Mutational series of a minibinder against D-ribose pyranase

The target is D-ribose pyranase from Actinomycetes.

Target sequence: MPAVPVPRSGVDAMLKLIPALLTPDLLHSLALMGHGDRLAVVDSNYPAHSRHQRVHELFGADTATATRAIMQLLPLDDFVEPAAHRMVPDGDPAFRSPSHDAFEAELSRVEGRAMTAAPIERSAFYEAAREAFAVVHTLDAVPYSCFLITKGVI

Starting binder, a 94-residue minibinder: HMSLYERLDEMSEEELAERKEEMIEAAREEVEADPGNEFLAAVYENALAIYDYAEEAAAEGGEDSEEVIQFRKLIIILLARNGPPDLVERFINR

This is the structural model for those sequences.
């Protein structure tokens, strides 16, 4: 049987996911967000539907991939720290995970400069997220893979 | 010196409509010229999806509705950040 050619790159896989991740409802929310509105991008364990009315389900993506897709459209040129936050455990503001590193790397790559996400403890994240315009709910299984992104001007 | 976003805020709804048509056409030409470029093809398909939403919104609320304006800005932003090189210089900074 002939061998299946299998060269994959992470870039190629991510590129094929981007059209599917920019769903009609998500695009509509991104268009309606005003300056200073926040978007929450959250992991599979986050209680999105129990806490929010505007939830977008992005199946097949981790938070880094979802962030890359969203950040193609979200204007962050006026991004001033901290316009992005990463969830950390209560009592452990120094906590970091690979998901946090990947989120910051994607944000930095899209913006063309070093970007960081300020830590926000889990209980404070829940409070801050109440004001989010919408929640993007991913299937990311890495704990504390929850982020807040603040929209700049268009 | 003005950012892309500042320039888009200055455009009238007619200017946005014209710019997004020009940039979509330029992207289409590049996709046809380089059919193996899967990234560019995916960017172009995303721009067409947003374009369809803008046309639905225009049919419902008119060409000057806020929803149409925002979708057209999203098309321009997508293509400027991920599409063929020099689109900003050709269509925004002219």
């Amino acid at each position: 049987m002939p061998a299946v050619p299998v060269p994959r790159s992470g870039v190629d896989a991510m590129l094929k996911l981007i059209p599917a991740l920019l769903t009609p409802d998500l695009l509509h929310s991104l268009a309606l967000m005003g300056h200073g509105d926040r978007l929450a991008v959250v992991d599979s364990n986050y209680p999105a539907h129990s806490r929010h009315q505007r939830v977008h389900e992005l199946f097949g993506a981790d938070t880094a991939t979802a962030t890359r897709a969203i950040m193609q459209l979200l204007p962050l040129d006026d991004f001033v720290e901290p316009a992005a936050h990463r969830m950390v455990p209560d009592g452990d503001p120094a906590f970091r995970s690979p998901s946090h590193d990947a989120f910051e790397a994607e944000l930095s790559r899209v913006e063309g400069r070093a970007m960081t996400a300020a830590p926000i403890e889990r209980s404070a994240f829940y409070e801050a997220a109440r004001e989010a315009f919408a929640v993007v709910h991913t299937l990311d299984a890495v704990p504390y893979s929850c982020f807040l992104i603040t929209k700049g001007v268009i | 010196h003005m950012s892309l976003y500042e320039r888009l805020d200055e455009m009238s709804e007619e200017e946005l409509a014209e710019r997004k048509e020009e940039m979509i056409e330029a992207a289409r030409e590049e996709v046809e010229a380089d059919p193996g470029n899967e990234f560019l093809a995916a960017v172009y398909e995303n721009a067409l999806a947003i374009y369809d939403y803008a046309e639905e919104a225009a049919a419902e609320g008119g060409e000057d509705s806020e929803e149409v304006i925002q979708f057209r800005k999203l098309i321009i932003i997508l293509l400027a950040r991920n599409g063929p090189p020099d689109l900003v210089e050709r269509f925004i900074n002219r």

Every structure and binding outcome described here is computed rather than measured.

Given L4G/R81Y, the first variant is expected to fall short of its parent, the starting design, in binding the target. The mutations remove a leucine side chain from binder helix 1 and replace an arginine in helix 4 with an aromatic residue. Neither design can be placed reliably on the target, so contacts do not explain the result.

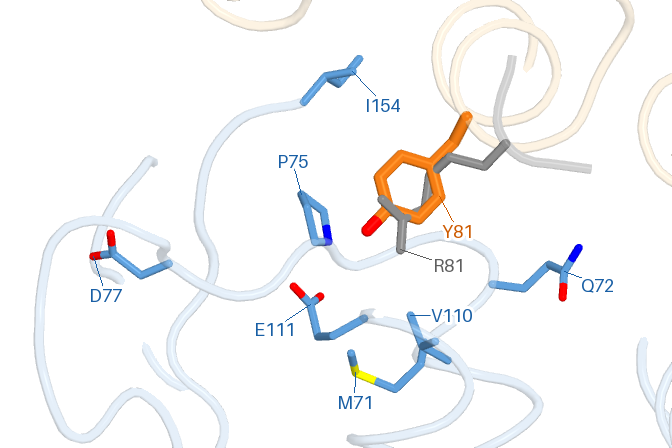
R81Y near target M71, Q72, P75 and I154, with the old side chain in gray, the new one in orange and target residues in blue. Throughout, dashed lines are the polar contacts of just the one model drawn; some don't hold up in repeat predictions, and the text doesn't count them.

For N46Q/Y53F, the predicted outcome is a loss of affinity. Both mutations are conservative changes in binder helix 3, one lengthening an amide side chain and the other removing a ring hydroxyl. The binding mode remains uncertain, and their effects cannot be separated.

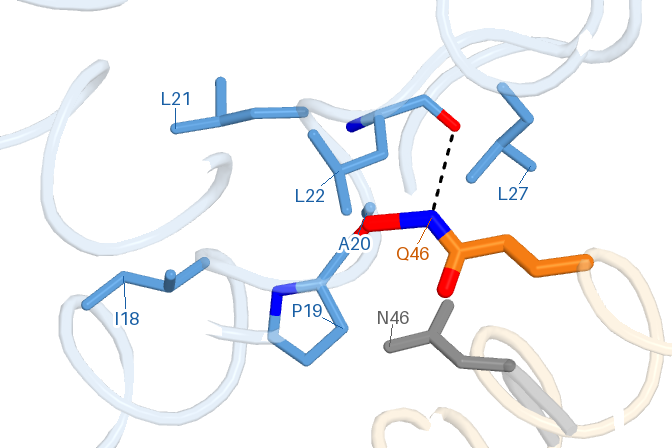
N46Q with target I18, P19, L22 and L27.

Carrying N46L/I77W, the binder is predicted to bind worse than the parent. An amide in helix 3 becomes nonpolar, and a branched side chain in helix 4 becomes a bulky indole. The added hydrophobic surface does not produce a well-defined complex, leaving no contacts to interpret.

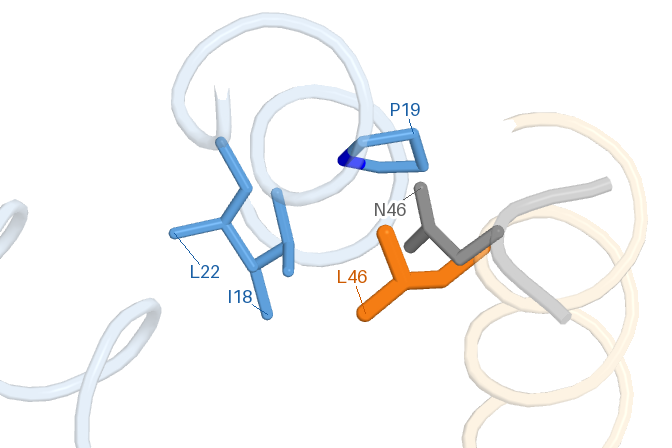
N46L beside target I18, P19 and L22.

The sequence containing R81L is modelled as binding the target more loosely. This mutation alone exchanges a long, charged hydrogen-bond donor in helix 4 for a shorter hydrocarbon. The result suggests that the arginine is useful, although the placement is too uncertain to show why. The starting design remains the parent.

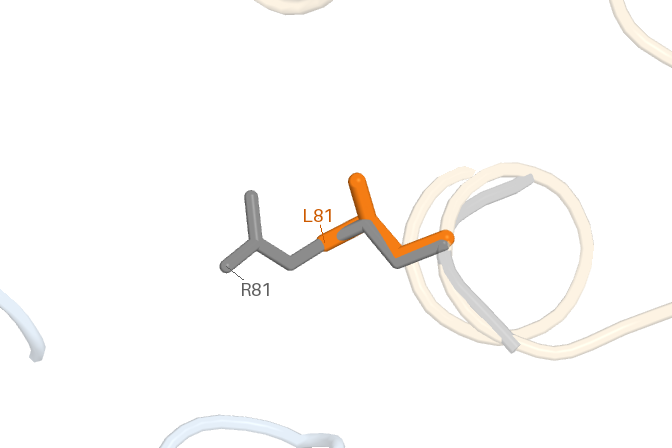
R81L, with the previous binder superposed on the variant and no target residue near enough to draw.

Given Y5Q/Q70I, the variant is expected to surpass the parent by a wide margin, and the binder now takes a well-defined position on the target. In helix 4, I70 rests against target H28, while Q5 in helix 1 only grazes target I154. Isoleucine offers the histidine ring a compact nonpolar surface, which may help seat the helix, but removal of the tyrosine could also contribute. Both mutations are carried forward in the new parent.

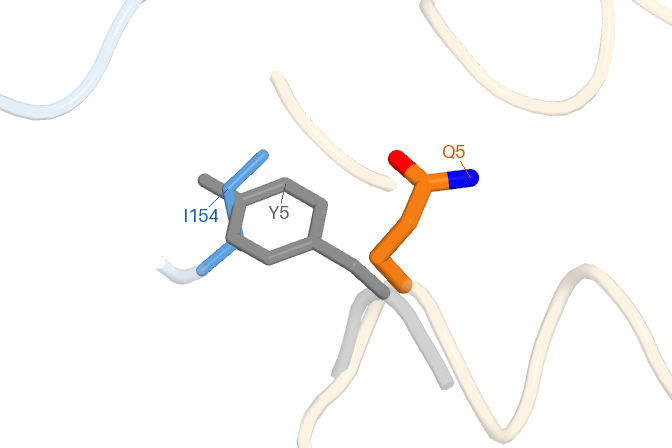
Y5Q beside target I154, with the previous binder superposed on the variant.

For L78R, the predicted outcome is a large loss of affinity. In the parent, L78 of helix 4 lies against target Q72 and L73, and with arginine there the complex is no longer well defined. A likely reason is that a charged group is costly to bury where leucine meets the nonpolar parts of this target helix.

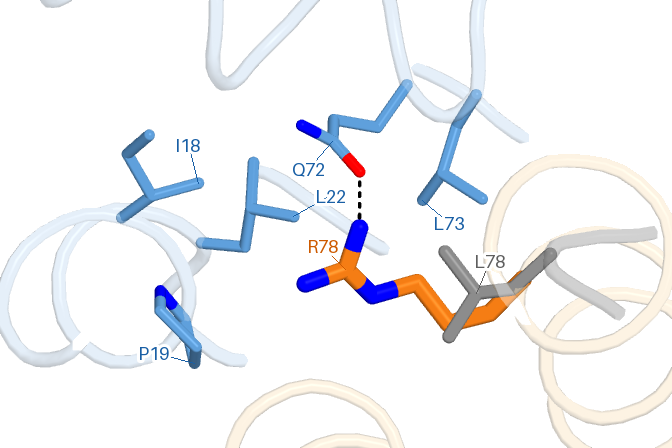
L78R with target I18, L22, Q72 and L73.

Carrying N46Q/I50L, the binder is predicted to bind far worse than the parent. In the parent's helix 3, N46 touches target I18 and forms a hydrogen bond with target Q72, while I50 meets target L27. The variant has no dependable placement. Both mutations preserve chemical character, so side-chain length or branching appears to matter at one or both positions.

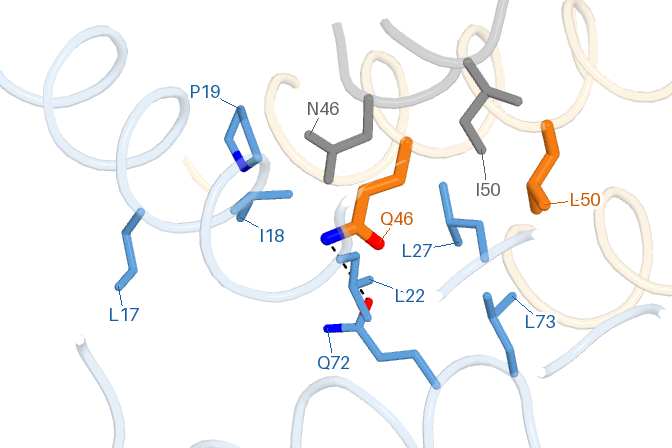
N46Q/I50L with target I18, L27, Q72 and L73.

The sequence containing E38A/N46Q is expected to bind much more loosely. In helix 3, E38 has no persistent target contact, and A38 only brushes target D12 and L15. Binder Q46 keeps the hydrogen bond to target Q72 but lies against target P19 instead of I18. Elsewhere, binder A49 loses target P19, binder S3 gains target V153, and binder I70 gains target A31 and L32. These added contacts evidently do not compensate. Every variant with N46Q fares worse, which casts suspicion on the longer amide, although it is never tested alone.

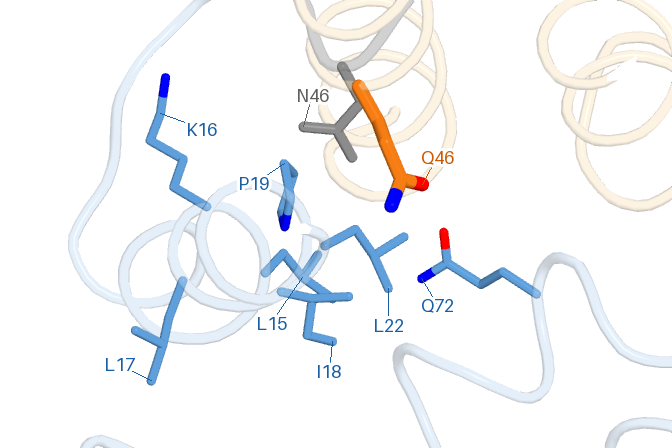
N46Q with target L15, I18, P19 and Q72.

Given F39A, the variant is expected to surpass the parent in binding the target. F39 in helix 3 makes no consistent contact with the target, and the alanine makes only a marginal one, with target L15. The contacts therefore do little to explain the gain, though removing a bulky ring may let the helix settle more comfortably. F39A is retained, and this variant becomes the parent.

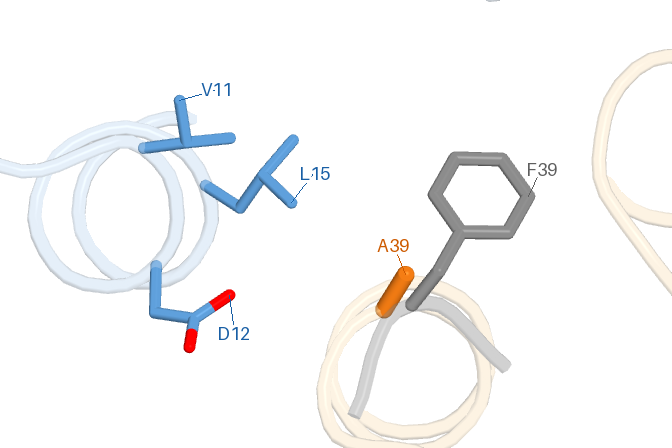
F39A near target V11, D12 and L15.

For E38F/N46A, the predicted outcome is a large loss of affinity. Phenylalanine at binder position 38 scarcely reaches target L15, adding little where the glutamate has no lasting contact. Binder A46 touches target P19 but cannot form the hydrogen bond that N46 makes to target Q72. Loss of that bond is a plausible cause. However, both variants that remove binder E38 fare much worse, so a role for the glutamate cannot be excluded.

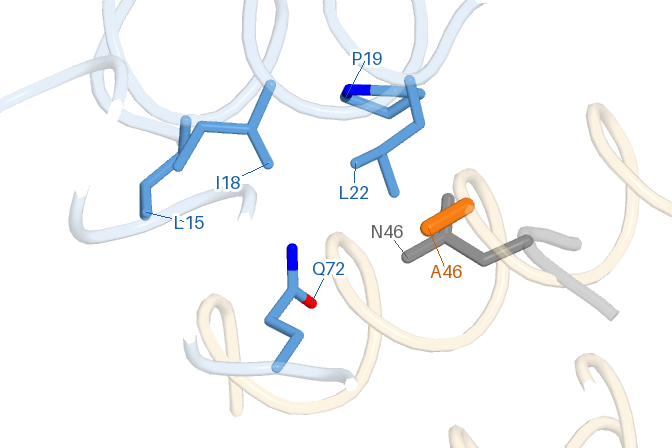
N46A with target I18, P19 and Q72.

Carrying R81T, the binder is modelled as binding far worse than the parent. R81 reaches from helix 4 to form hydrogen bonds with the backbone of target M71, Q72 and L74, and it lies along target L73 and P75. Threonine makes only glancing contact with target Q72 and I154. A target helix gives way to a loop here, an arrangement that typically exposes backbone carbonyls. Arginine has the length and the donor groups to engage them, which probably explains why a short side chain cannot stand in.

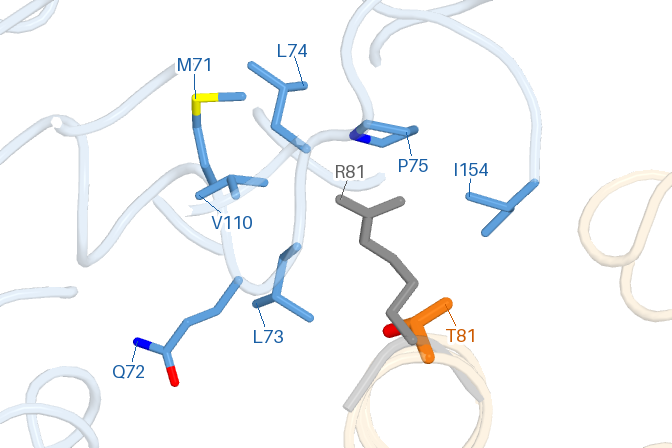
R81T with target M71, Q72, L73, L74 and P75.

The sequence containing F71L is predicted to bind much more loosely. F71 in helix 4 sits against target P24 and L27, and the leucine variant cannot be positioned with confidence. Since leucine is also hydrophobic, the size or flat shape of the ring seems to be what suits this patch.

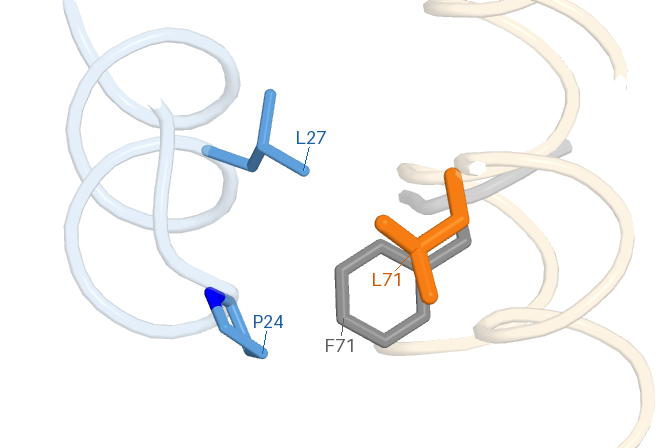
F71L beside target P24 and L27.

Given L78K, the variant is expected to fall far short of the parent. The leucine that contacts target Q72 and L73 is again replaced by a positively charged residue, and again the binding mode becomes uncertain. Together with L78R, this supports the inference that the site favors a nonpolar side chain, although only basic replacements are examined.

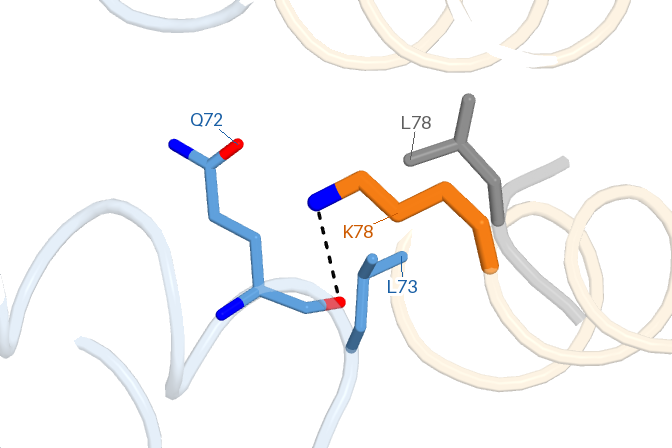
L78K beside target Q72 and L73.

For A42E/E45R, the predicted outcome is a gain of affinity. In the parent's helix 3, A42 touches target L15 and E45 forms a salt bridge with target K16. The two positions now trade roles: E42 pairs with target R68, and R45 lies against target L15 and I18, presumably using the aliphatic part of its side chain.

The binder also shifts on the target. In helix 2, E21 gains a salt bridge with target R8, and binder R28 comes against that same arginine despite their like charges. Contacts from binder A49 to target P19 and from binder R81 to target L73 are lost. The benefit may arise from the local exchange or from the repositioning, and neither mutation can be credited alone. Both are carried forward in the new parent.

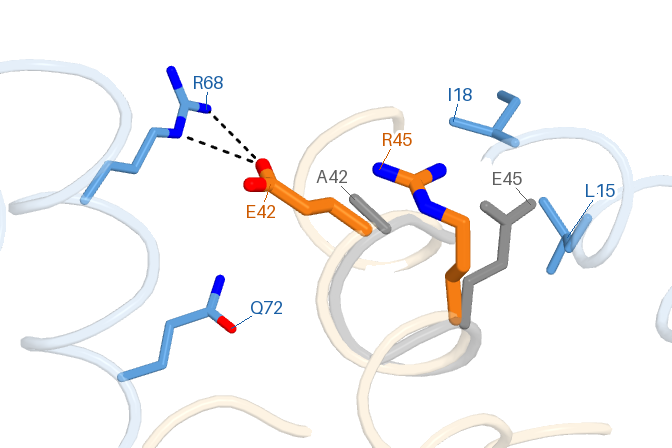
A42E/E45R with target L15, I18, R68 and Q72, with the previous binder superposed on the variant.

Carrying R28L/R81G, the binder is predicted to bind worse than the parent. L28 in helix 2 contacts target R8 and V11 and removes the close approach of like charges, but it gives up the salt bridge from R28 to target D12. Glycine at binder position 81 loses the hydrogen bonds to the backbone of target M71 and Q72, along with the contact to target P75. Elsewhere, binder Q5 gains contact with target I154 and binder R45 bonds to the backbone of target I18, while binder Y53 loses its bond to the backbone of target L22. The earlier single mutations at position 81 make R81G a likely contributor, but the effect of R28L is unresolved.

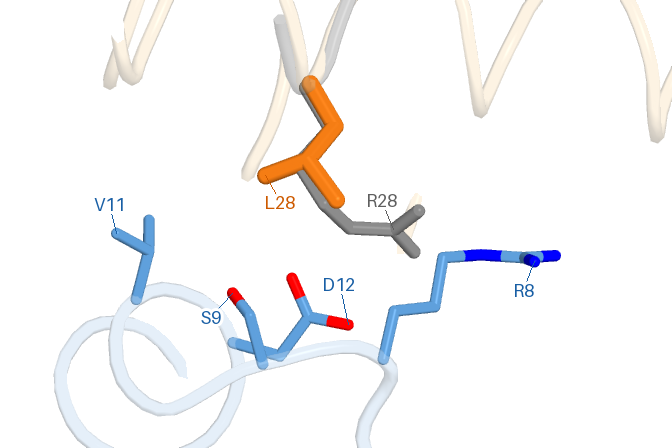
R28L with target R8, S9, V11 and D12.

The sequence containing N82W is expected to bind much more loosely. Like N82 in helix 4, the tryptophan contacts target Q72 and forms a hydrogen bond with its backbone, and it also reaches target V110. The losses lie farther away, where binder E21 and R28 both part from target R8. The large ring may disturb the seating of the binder enough to disengage this part of helix 2.

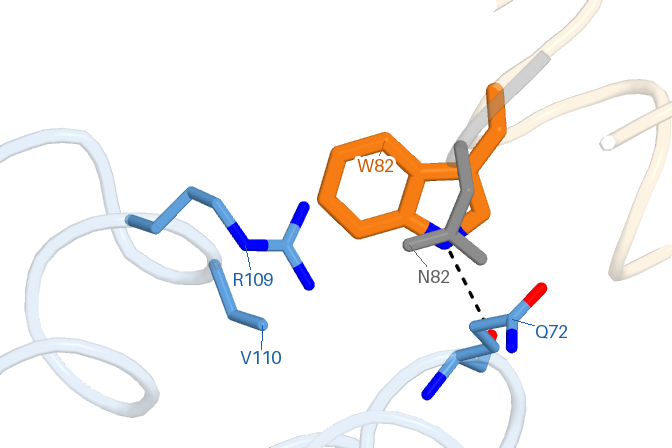
N82W with target Q72, R109 and V110.

Given R81Y/N82Y, the variant is expected to bind far less well than the parent. These neighboring helix 4 residues together supply hydrogen bonds to the backbone of target M71 and Q72 and contacts with target Q72 and P75. With tyrosine at both, no reliable complex emerges. Rigid rings probably cannot reproduce that polar fit, in keeping with the single mutations at each position.

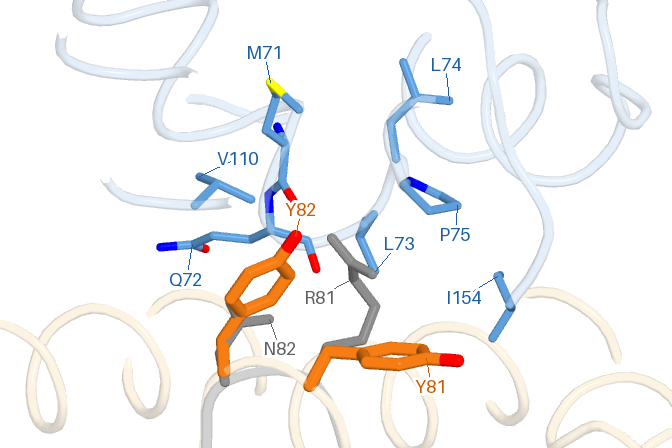
R81Y/N82Y with target M71, Q72, P75 and V110, with the variant superposed on the earlier design.

For F71K/L74V, the predicted outcome is a large loss of affinity. In helix 4, K71 still touches target P24, as the phenylalanine does, but V74 keeps only target L73 from a patch that also includes L27 and A31. The binder shifts, so that its E42 meets target L15 and forms a hydrogen bond with target Q72, and its R81 regains target L73. Meanwhile, binder E21 and R28 lose target R8. Reduced hydrophobic coverage, a charge beside a nonpolar surface, or both could account for the loss, and the parent is kept.

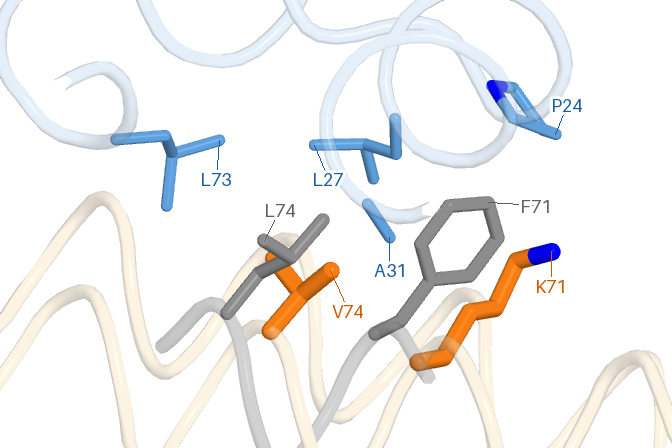
F71K/L74V with target P24, L27, A31 and L73.

The best design of the series carries Y5Q/F39A/A42E/E45R/Q70I. It is predicted to bind far better than the starting design, and its interface is modelled with confidence.

Final binder sequence: HMSLQERLDEMSEEELAERKEEMIEAAREEVEADPGNEALAEVYRNALAIYDYAEEAAAEGGEDSEEVIIFRKLIIILLARNGPPDLVERFINR

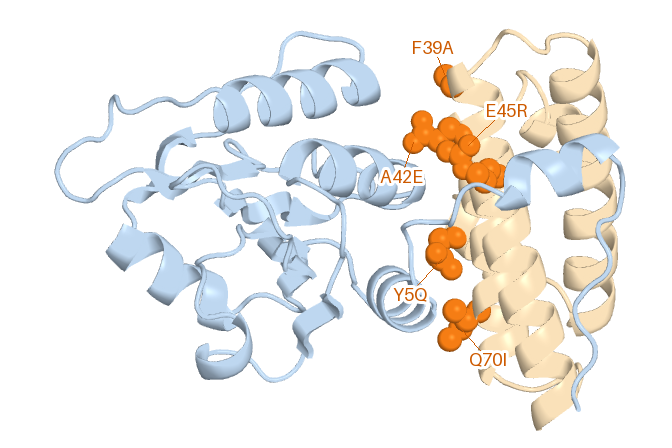
The whole final complex, with the target in pale blue, the binder in pale orange and side chains that differ from the start as orange spheres.

Against this target, the predictions favor a closely fitted hydrophobic center built from binder helices 3 and 4. Binder I50, Y53, I70, F71, L74, I77 and L78 together cover target P24, L27, H28, A31 and L73. Single mutations support an aromatic ring at binder position 71 and leucine over a basic residue at 78. The case for isoleucine at 50 and 70 and for leucine at 74 rests on paired mutations and is less certain.

Beside this center, the predictions favor polar side chains of the right reach around target Q72. Arginine at binder position 81 and asparagine at 82 engage the target backbone, and asparagine at 46 also forms a hydrogen bond with target Q72. Toward the edge, the favored binder has a small residue at 39 and combines E42, opposite target R68, with R45 against target L15 and I18. Binder E21, R28 and D52 form salt bridges with target R8, D12 and K16, respectively, and binder Y44 and L48 lie along the helix bearing target D12, although none of these five positions is tested alone.

The changes that the predictions disfavor are positive charge in the hydrophobic center, smaller side chains there, replacement of binder R81, and bulky rings at binder position 82. Even conservative substitutions call for caution, and a new local contact is best judged together with what the rest of the modelled interface loses.